The target was a pyridoxamine 5'-phosphate oxidase family protein from the Terrabacteria group.

Target sequence: MHLTNIKKRRRNVAKLTEEMKALIANQQAFIATASPEGAPNIATKGSTRVFDDEHILFFELTGGHTWENLQKNPKIAIAVVDRSKMQGYRFVGTAEIITTGELYAAAQKLAETLKIPIPPKAAVKVKVEEIYNLGRGGQKVS

Starting minibinder sequence: GERELPADAPTAVGDTFTLEVDGEERTFEIVEVFPLDADDPDDPDAPALYLMTVRDVETGKEYRLVLLRLDGRVTVKLFEPLN

Structure prediction before any mutation:
Amino acid sequence: MHLTNIKKRRRNVAKLTEEMKALIANQQAFIATASPEGAPNIATKGSTRVFDDEHILFFELTGGHTWENLQKNPKIAIAVVDRSKMQGYRFVGTAEIITTGELYAAAQKLAETLKIPIPPKAAVKVKVEEIYNLGRGGQKVS
Amino acid sequence: GERELPADAPTAVGDTFTLEVDGEERTFEIVEVFPLDADDPDDPDAPALYLMTVRDVETGKEYRLVLLRLDGRVTVKLFEPLN
Repeated sequence: MHLTNIKKRRRNVAKLTEEMKALIANQQAFIATASPEGAPNIATKGSTRVFDDEHILFFELTGGHTWENLQKNPKIAIAVVDRSKMQGYRFVGTAEIITTGELYAAAQKLAETLKIPIPPKAAVKVKVEEIYNLGRGGQKVS
Repeated sequence: GERELPADAPTAVGDTFTLEVDGEERTFEIVEVFPLDADDPDDPDAPALYLMTVRDVETGKEYRLVLLRLDGRVTVKLFEPLN
């Protein structure tokens, strides 16, 4: 009885709900990373999608600050907001850089479809560790 | 054969740009922009990738294209009519 309630309090046990999955599938994702020195970056990654109940996937196609940051600091936050419903979530987790295998092949296929003349940098698989509500209390999201 | 735009080409909905299509210069209005990969959209030196819907201002016909900013150049990577 006391032990069964402990699972509901652990912040590092994060499971995506159907509402969250719908937001991830349908809304622009904003992705925050930081250098090891703490210089923050925010980017949009249009390939962002649900991988499974505990992971979000995106493809790093062209590189830039997100790519540079993740090579030295795997901490990441992802925000999605549906402004029309005043709903939003922030997903906090750890990025895994994938440069081989089936997930990387999927990034290559997207880059080929889009006629990008350089190979993609990686598929990025994010383990979701914490989830925060952004729409609670009517708070604006940029 | 790539279609290149000026380095300061617009990416905002409502802005216009020109492309050569079938030997003619055509003007397009940006109708929809979806950033596929944009770390720093305000930095013209940062790489960026956009999926855009544009409309030929004379005919009203809409097209889907991919706009790539890389190494200080802006190129159009796909240009396909919407049905």

All structures and outcomes were computed rather than measured, with each edit judged by comparing predicted interfaces.

## Candidate 1: position 34

The binder edit p.Phe34Gln was predicted to be harmless, and the starting design remained the running best. Phe34, in the binder's second strand, had rested against target Gly46, whereas glutamine found no steady partner. Binder Leu36 picked up contact with Gly46 amid other small gains and losses, which may have compensated.

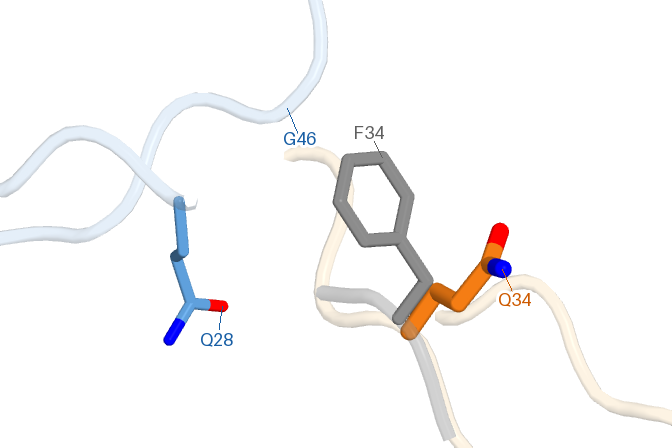
The edit p.Phe34Gln, with the old side chain in gray, the new one in orange, and target Gln28 and Gly46 in blue. These views use one predicted model apiece and draw its polar contacts as dashes; the text goes by what most predictions agree on, which may be fewer bonds.

## Candidate 2: position 70

With p.Leu70Trp, the design ranked lower than the start. Leucine, in the binder's fourth strand, had touched target Ile118. The variant could not be placed reliably, so crowding by the much larger indole ring was only a possible explanation.

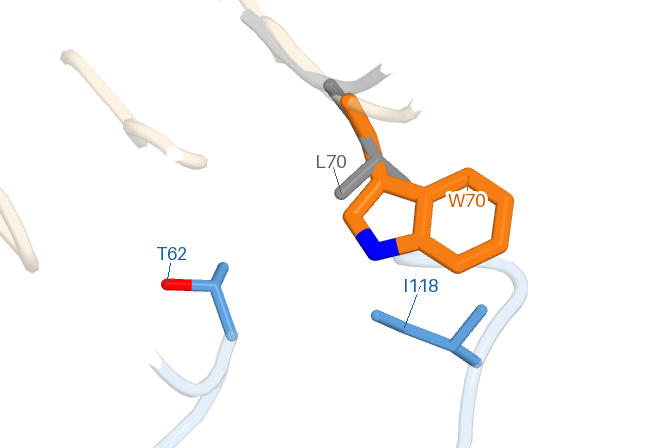
The edit p.Leu70Trp beside target Thr62 and Ile118.

## Candidate 3: position 37

The edit p.Asp37Arg gave a far poorer predicted binder. From the second strand, binder Asp37 had formed a salt bridge with target Lys45 and hydrogen bonds to Thr62 and the Leu61 backbone, despite lying near the target's acidic Glu60. No dependable pose emerged with arginine. A long, positive side chain probably could not replace a compact hydrogen-bond acceptor beside a lysine.

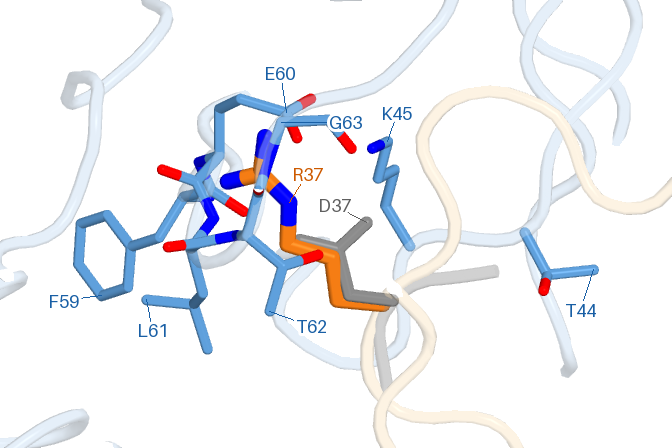
The p.Asp37Arg variant laid onto the earlier design's pose, with target residues including Lys45, Glu60, Leu61 and Thr62.

## Candidate 4: position 38

The candidate carrying p.Ala38Val ranked higher and became the running best. Alanine and valine both made a backbone-to-backbone hydrogen bond with target Thr44. Elsewhere, binder Leu70 reached target Pro117, and binder Asp37 lost a hydrogen bond to target Thr62. These contacts did not clearly explain the gain, though valine's preference for extended conformations may have steadied the second strand.

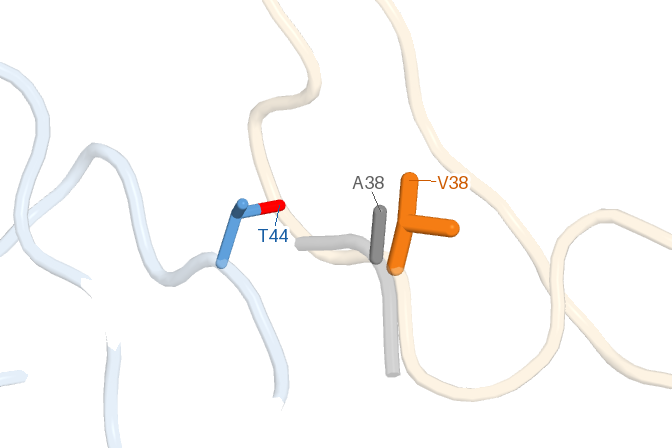
The edit p.Ala38Val next to target Thr44.

## Candidate 5: position 39

On the Val38 background, p.Asp39His was predicted to be very harmful. Asp39, in a binder loop, had nestled against target Ala43, Gly64, His65 and Thr66, with a salt bridge to Lys45 and hydrogen bonds to Asn41 and Thr66. The variant had no trustworthy placement. A bulkier, mostly neutral ring presumably suited this polar site less well than a carboxylate.

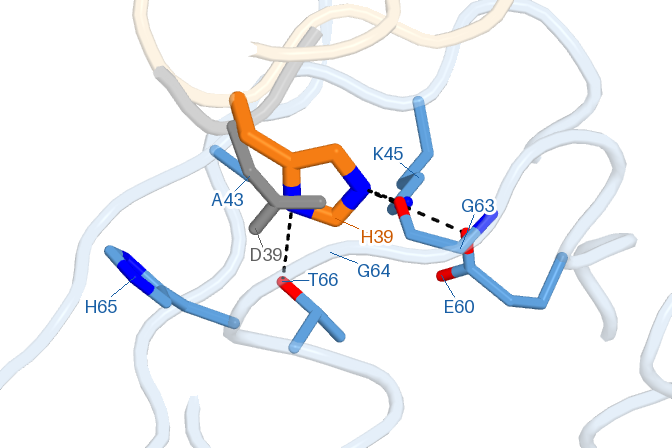
The edit p.Asp39His among target residues including Ala43, Lys45, His65 and Thr66.

## Candidate 6: position 36

Introducing p.Leu36Pro made the design rank far lower. The backbone of binder Leu36 had been hydrogen-bonded to that of target Gly46, and the variant's pose was uncertain. Proline lacks an amide hydrogen and fits poorly within strands, so it likely disrupted this pairing.

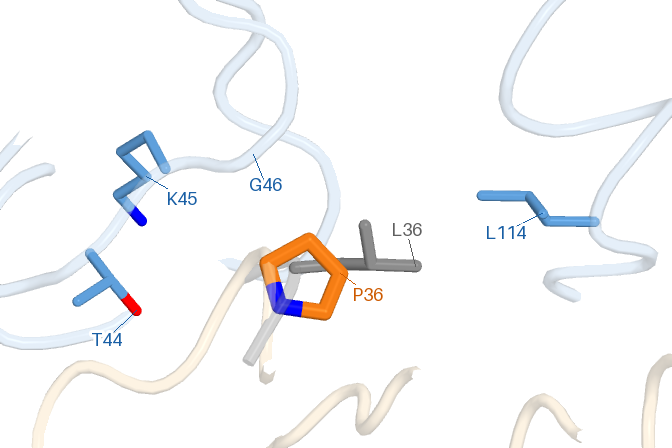
The edit p.Leu36Pro with target Thr44, Lys45, Gly46 and Leu114.

## Candidate 7: position 39

The p.Asp39Met variant was a far poorer predicted binder than the running best. It could not be positioned with confidence. Methionine is flexible but uncharged, and it probably could not replace aspartate's salt bridge to target Lys45 or its hydrogen bonds to Asn41 and Thr66.

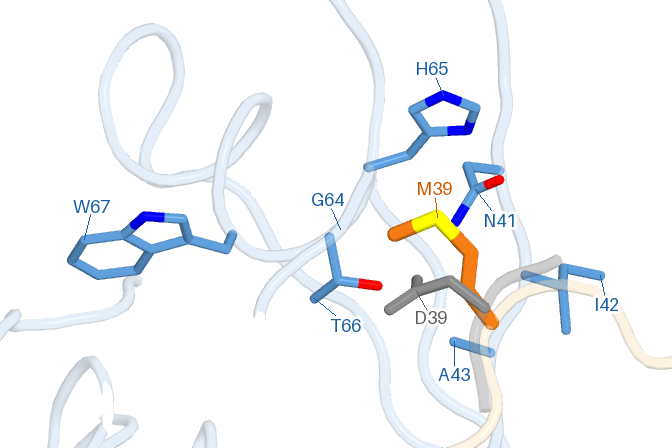
The edit p.Asp39Met near target residues including Asn41, Ala43, His65 and Thr66.

## Candidate 8: position 35

The edit p.Pro35Leu left the ranking about the same and was not kept. Pro35, in the binder's second strand, had lain against target Gln28 and Thr44, with a hydrogen bond from its backbone to Thr44. Leucine preserved these contacts and added a bond from its backbone to Gln28, without evident benefit.

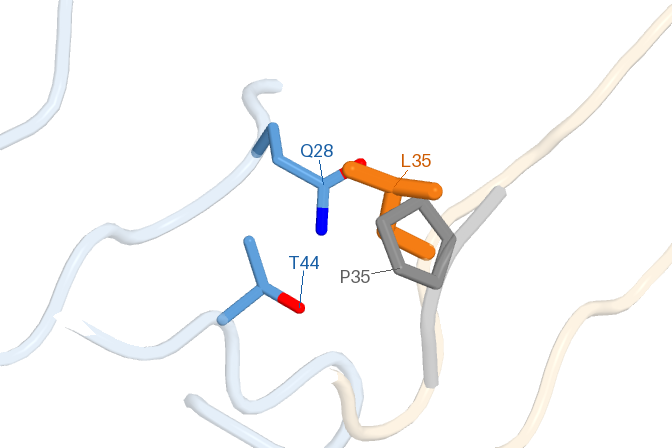
The edit p.Pro35Leu beside target Gln28 and Thr44.

## Candidate 9: position 35

At the same site, p.Pro35Glu was predicted to be harmless but did not displace the running best. Glutamate gave up proline's packing against target Gln28, yet formed hydrogen bonds with target Gln28, Thr44 and Gly46, partly through its backbone. The similar results for proline, leucine and glutamate suggested that side-chain identity mattered little here.

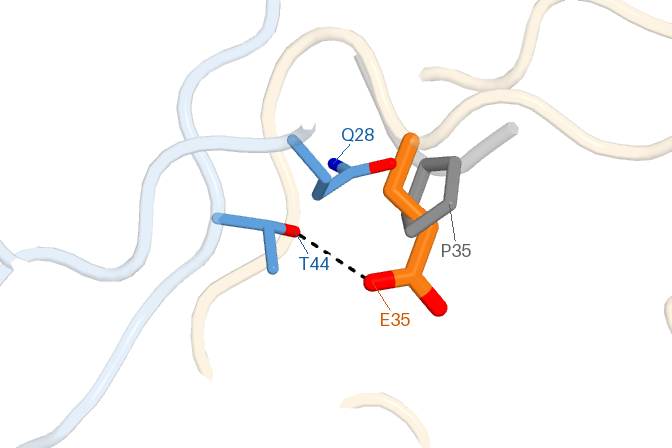
The edit p.Pro35Glu with target Gln28 and Thr44.

## Candidate 10: position 77

The edit p.Lys77Pro was predicted to be helpful and joined Val38 in the running best. Both residues, in a binder loop, leaned on target Lys115. Elsewhere, binder Asp37 regained its hydrogen bond to target Thr62, binder Asp39 bonded to the target's His65 backbone, and binder Leu49 met target Leu61, while binder Leu70 left target Pro117. Proline may have stiffened the loop, relieved repulsion between the lysines, or both.

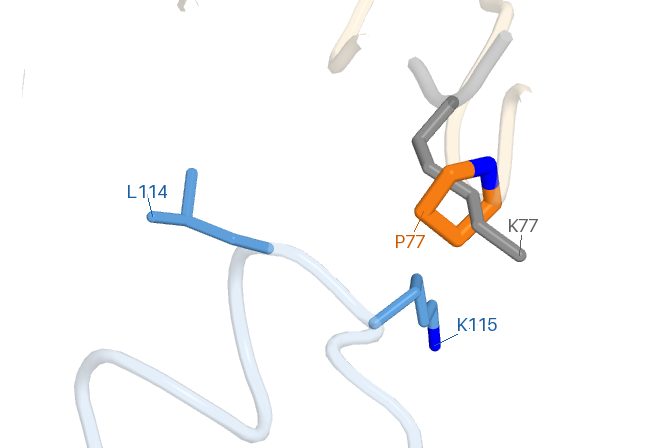
The edit p.Lys77Pro next to target Leu114 and Lys115.

## Candidate 11: position 77

With p.Pro77Arg, the design ranked lower, so proline stayed. Arginine kept the contact with target Lys115 and added a hydrogen bond to its backbone. That bond was apparently outweighed, perhaps by renewed loop flexibility or by a positive charge beside the target lysine.

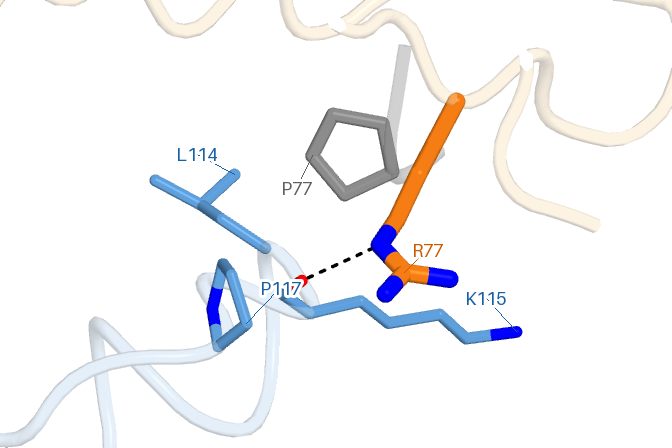
The edit p.Pro77Arg with target Leu114, Lys115 and Pro117.

## Candidate 12: position 39

In the design carrying Val38 and Pro77, p.Asp39His ranked far lower. This time the contacts could be read. Histidine still touched target Ala43, Gly64 and Thr66, but the salt bridge to Lys45 became a hydrogen bond, and the bonds to His65 and Thr66 disappeared. Filling the site thus seemed insufficient without the carboxylate's polar interactions.

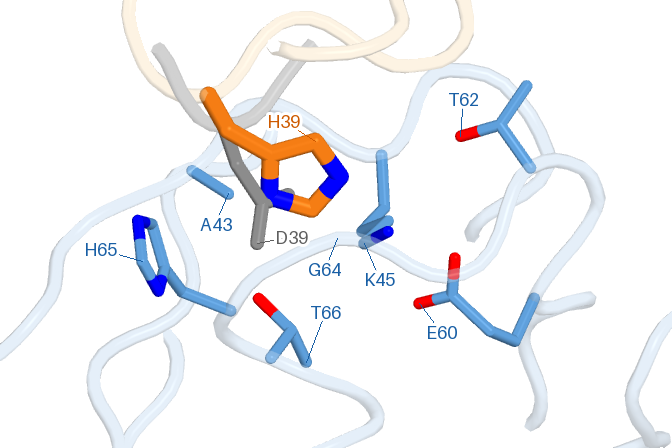
The edit p.Asp39His among target residues including Lys45, Gly64, His65 and Thr66.

## Candidate 13: position 49

The edit p.Leu49Ile produced a better predicted binder and was carried forward. Leucine, in the binder's third strand, had contacted target Leu61 and Ile116. Isoleucine retained both and also reached target Thr62, against which binder Asp37 now packed as well. Because leucine and isoleucine are isomers, the gain probably reflected a better-fitting shape or a stronger preference for strands.

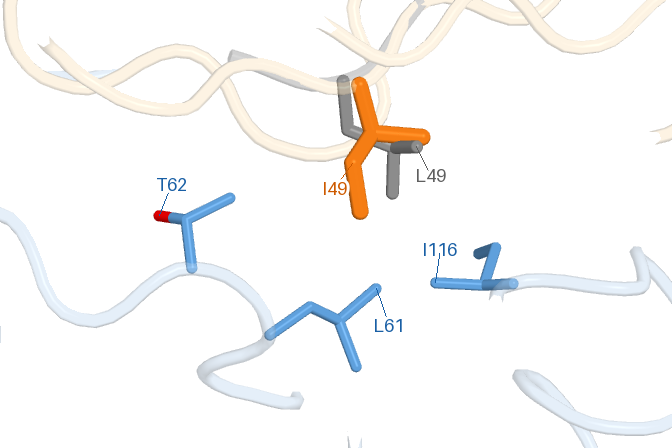
The edit p.Leu49Ile beside target Leu61, Thr62 and Ile116.

## Candidate 14: position 39

The p.Asp39Glu candidate ranked about level with the running best, which kept aspartate. Glutamate preserved the salt bridge to target Lys45 and the hydrogen bonds to Asn41 and Thr66, and it added a bond to the His65 backbone. The site appeared to accept extra length when the carboxylate remained.

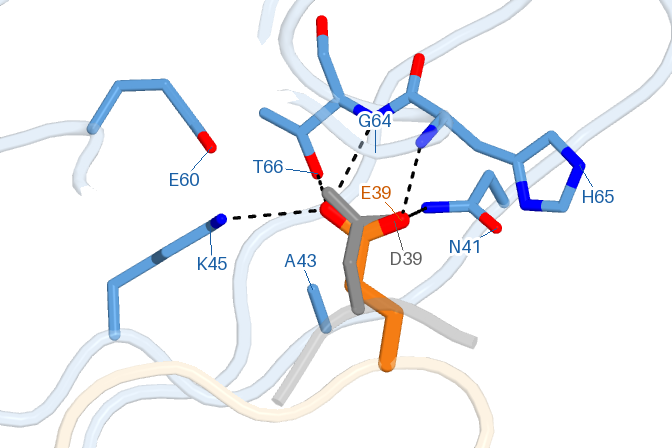
The edit p.Asp39Glu with target residues including Asn41, Lys45, His65 and Thr66.

## Candidate 15: position 70

The edit p.Leu70Gln was predicted to be harmless and was not adopted. Leucine had sat against target Ile118, which glutamine only grazed. Together with the tryptophan result, this suggested that the contact contributed little, while excess bulk could be costly.

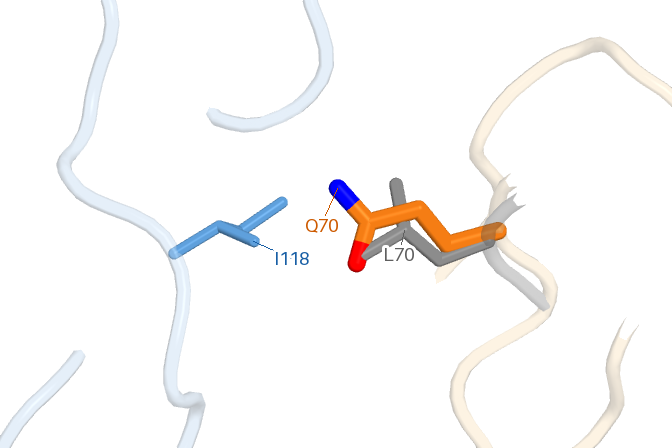
The edit p.Leu70Gln near target Ile118.

## Candidate 16: position 39

The edit p.Asp39Pro was predicted to be harmful. Proline touched only target Thr62 and Gly64, with none of aspartate's hydrogen bonds and no salt bridge, again pointing to the value of the carboxylate. The contacts did not explain why the penalty was milder than those for histidine and methionine on earlier backgrounds.

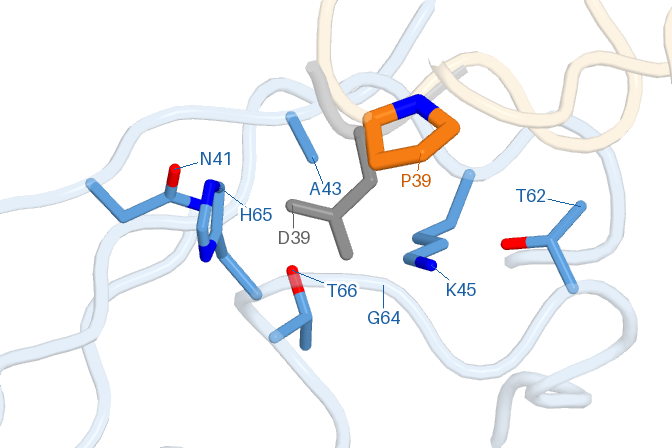
The edit p.Asp39Pro among target residues including Lys45, Thr62, Gly64 and Thr66.

## What the predictions favored

The best design overall was candidate 13, carrying p.Ala38Val + p.Leu49Ile + p.Lys77Pro. It ranked far higher than the start, and its interface was predicted with confidence.

Final sequence: GERELPADAPTAVGDTFTLEVDGEERTFEIVEVFPLDVDDPDDPDAPAIYLMTVRDVETGKEYRLVLLRLDGRVTVPLFEPLN

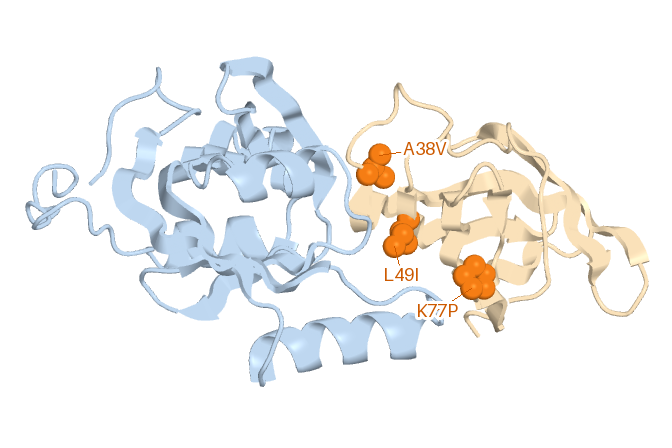
The whole final complex, with the target in pale blue, the binder in pale orange, and side chains that differ from the start as orange spheres.

The predictions favored a binder whose second strand paired, through the backbone at positions 36 and 38, with target Gly46 and Thr44. Valine was preferred to alanine at 38. They also favored acidic side chains beside target Lys45: aspartate at binder position 37, and aspartate or glutamate at 39, each hydrogen-bonded to the target stretch from Leu61 to Thr66.

Beyond this polar core, the preferred residues were isoleucine at binder position 49, against target Leu61, Thr62 and Ile116, and proline at 77, against target Lys115. Binder Val66, Leu68 and Leu78 added nonpolar contacts around target Leu114 and Pro117, although their importance was not tested. Binder positions 34, 35 and 70 tolerated the polar replacements tried.

The predictions argued against proline at binder position 36, arginine at 37, loss of the carboxylate at 39, tryptophan at 70, and a long, positively charged side chain at 77.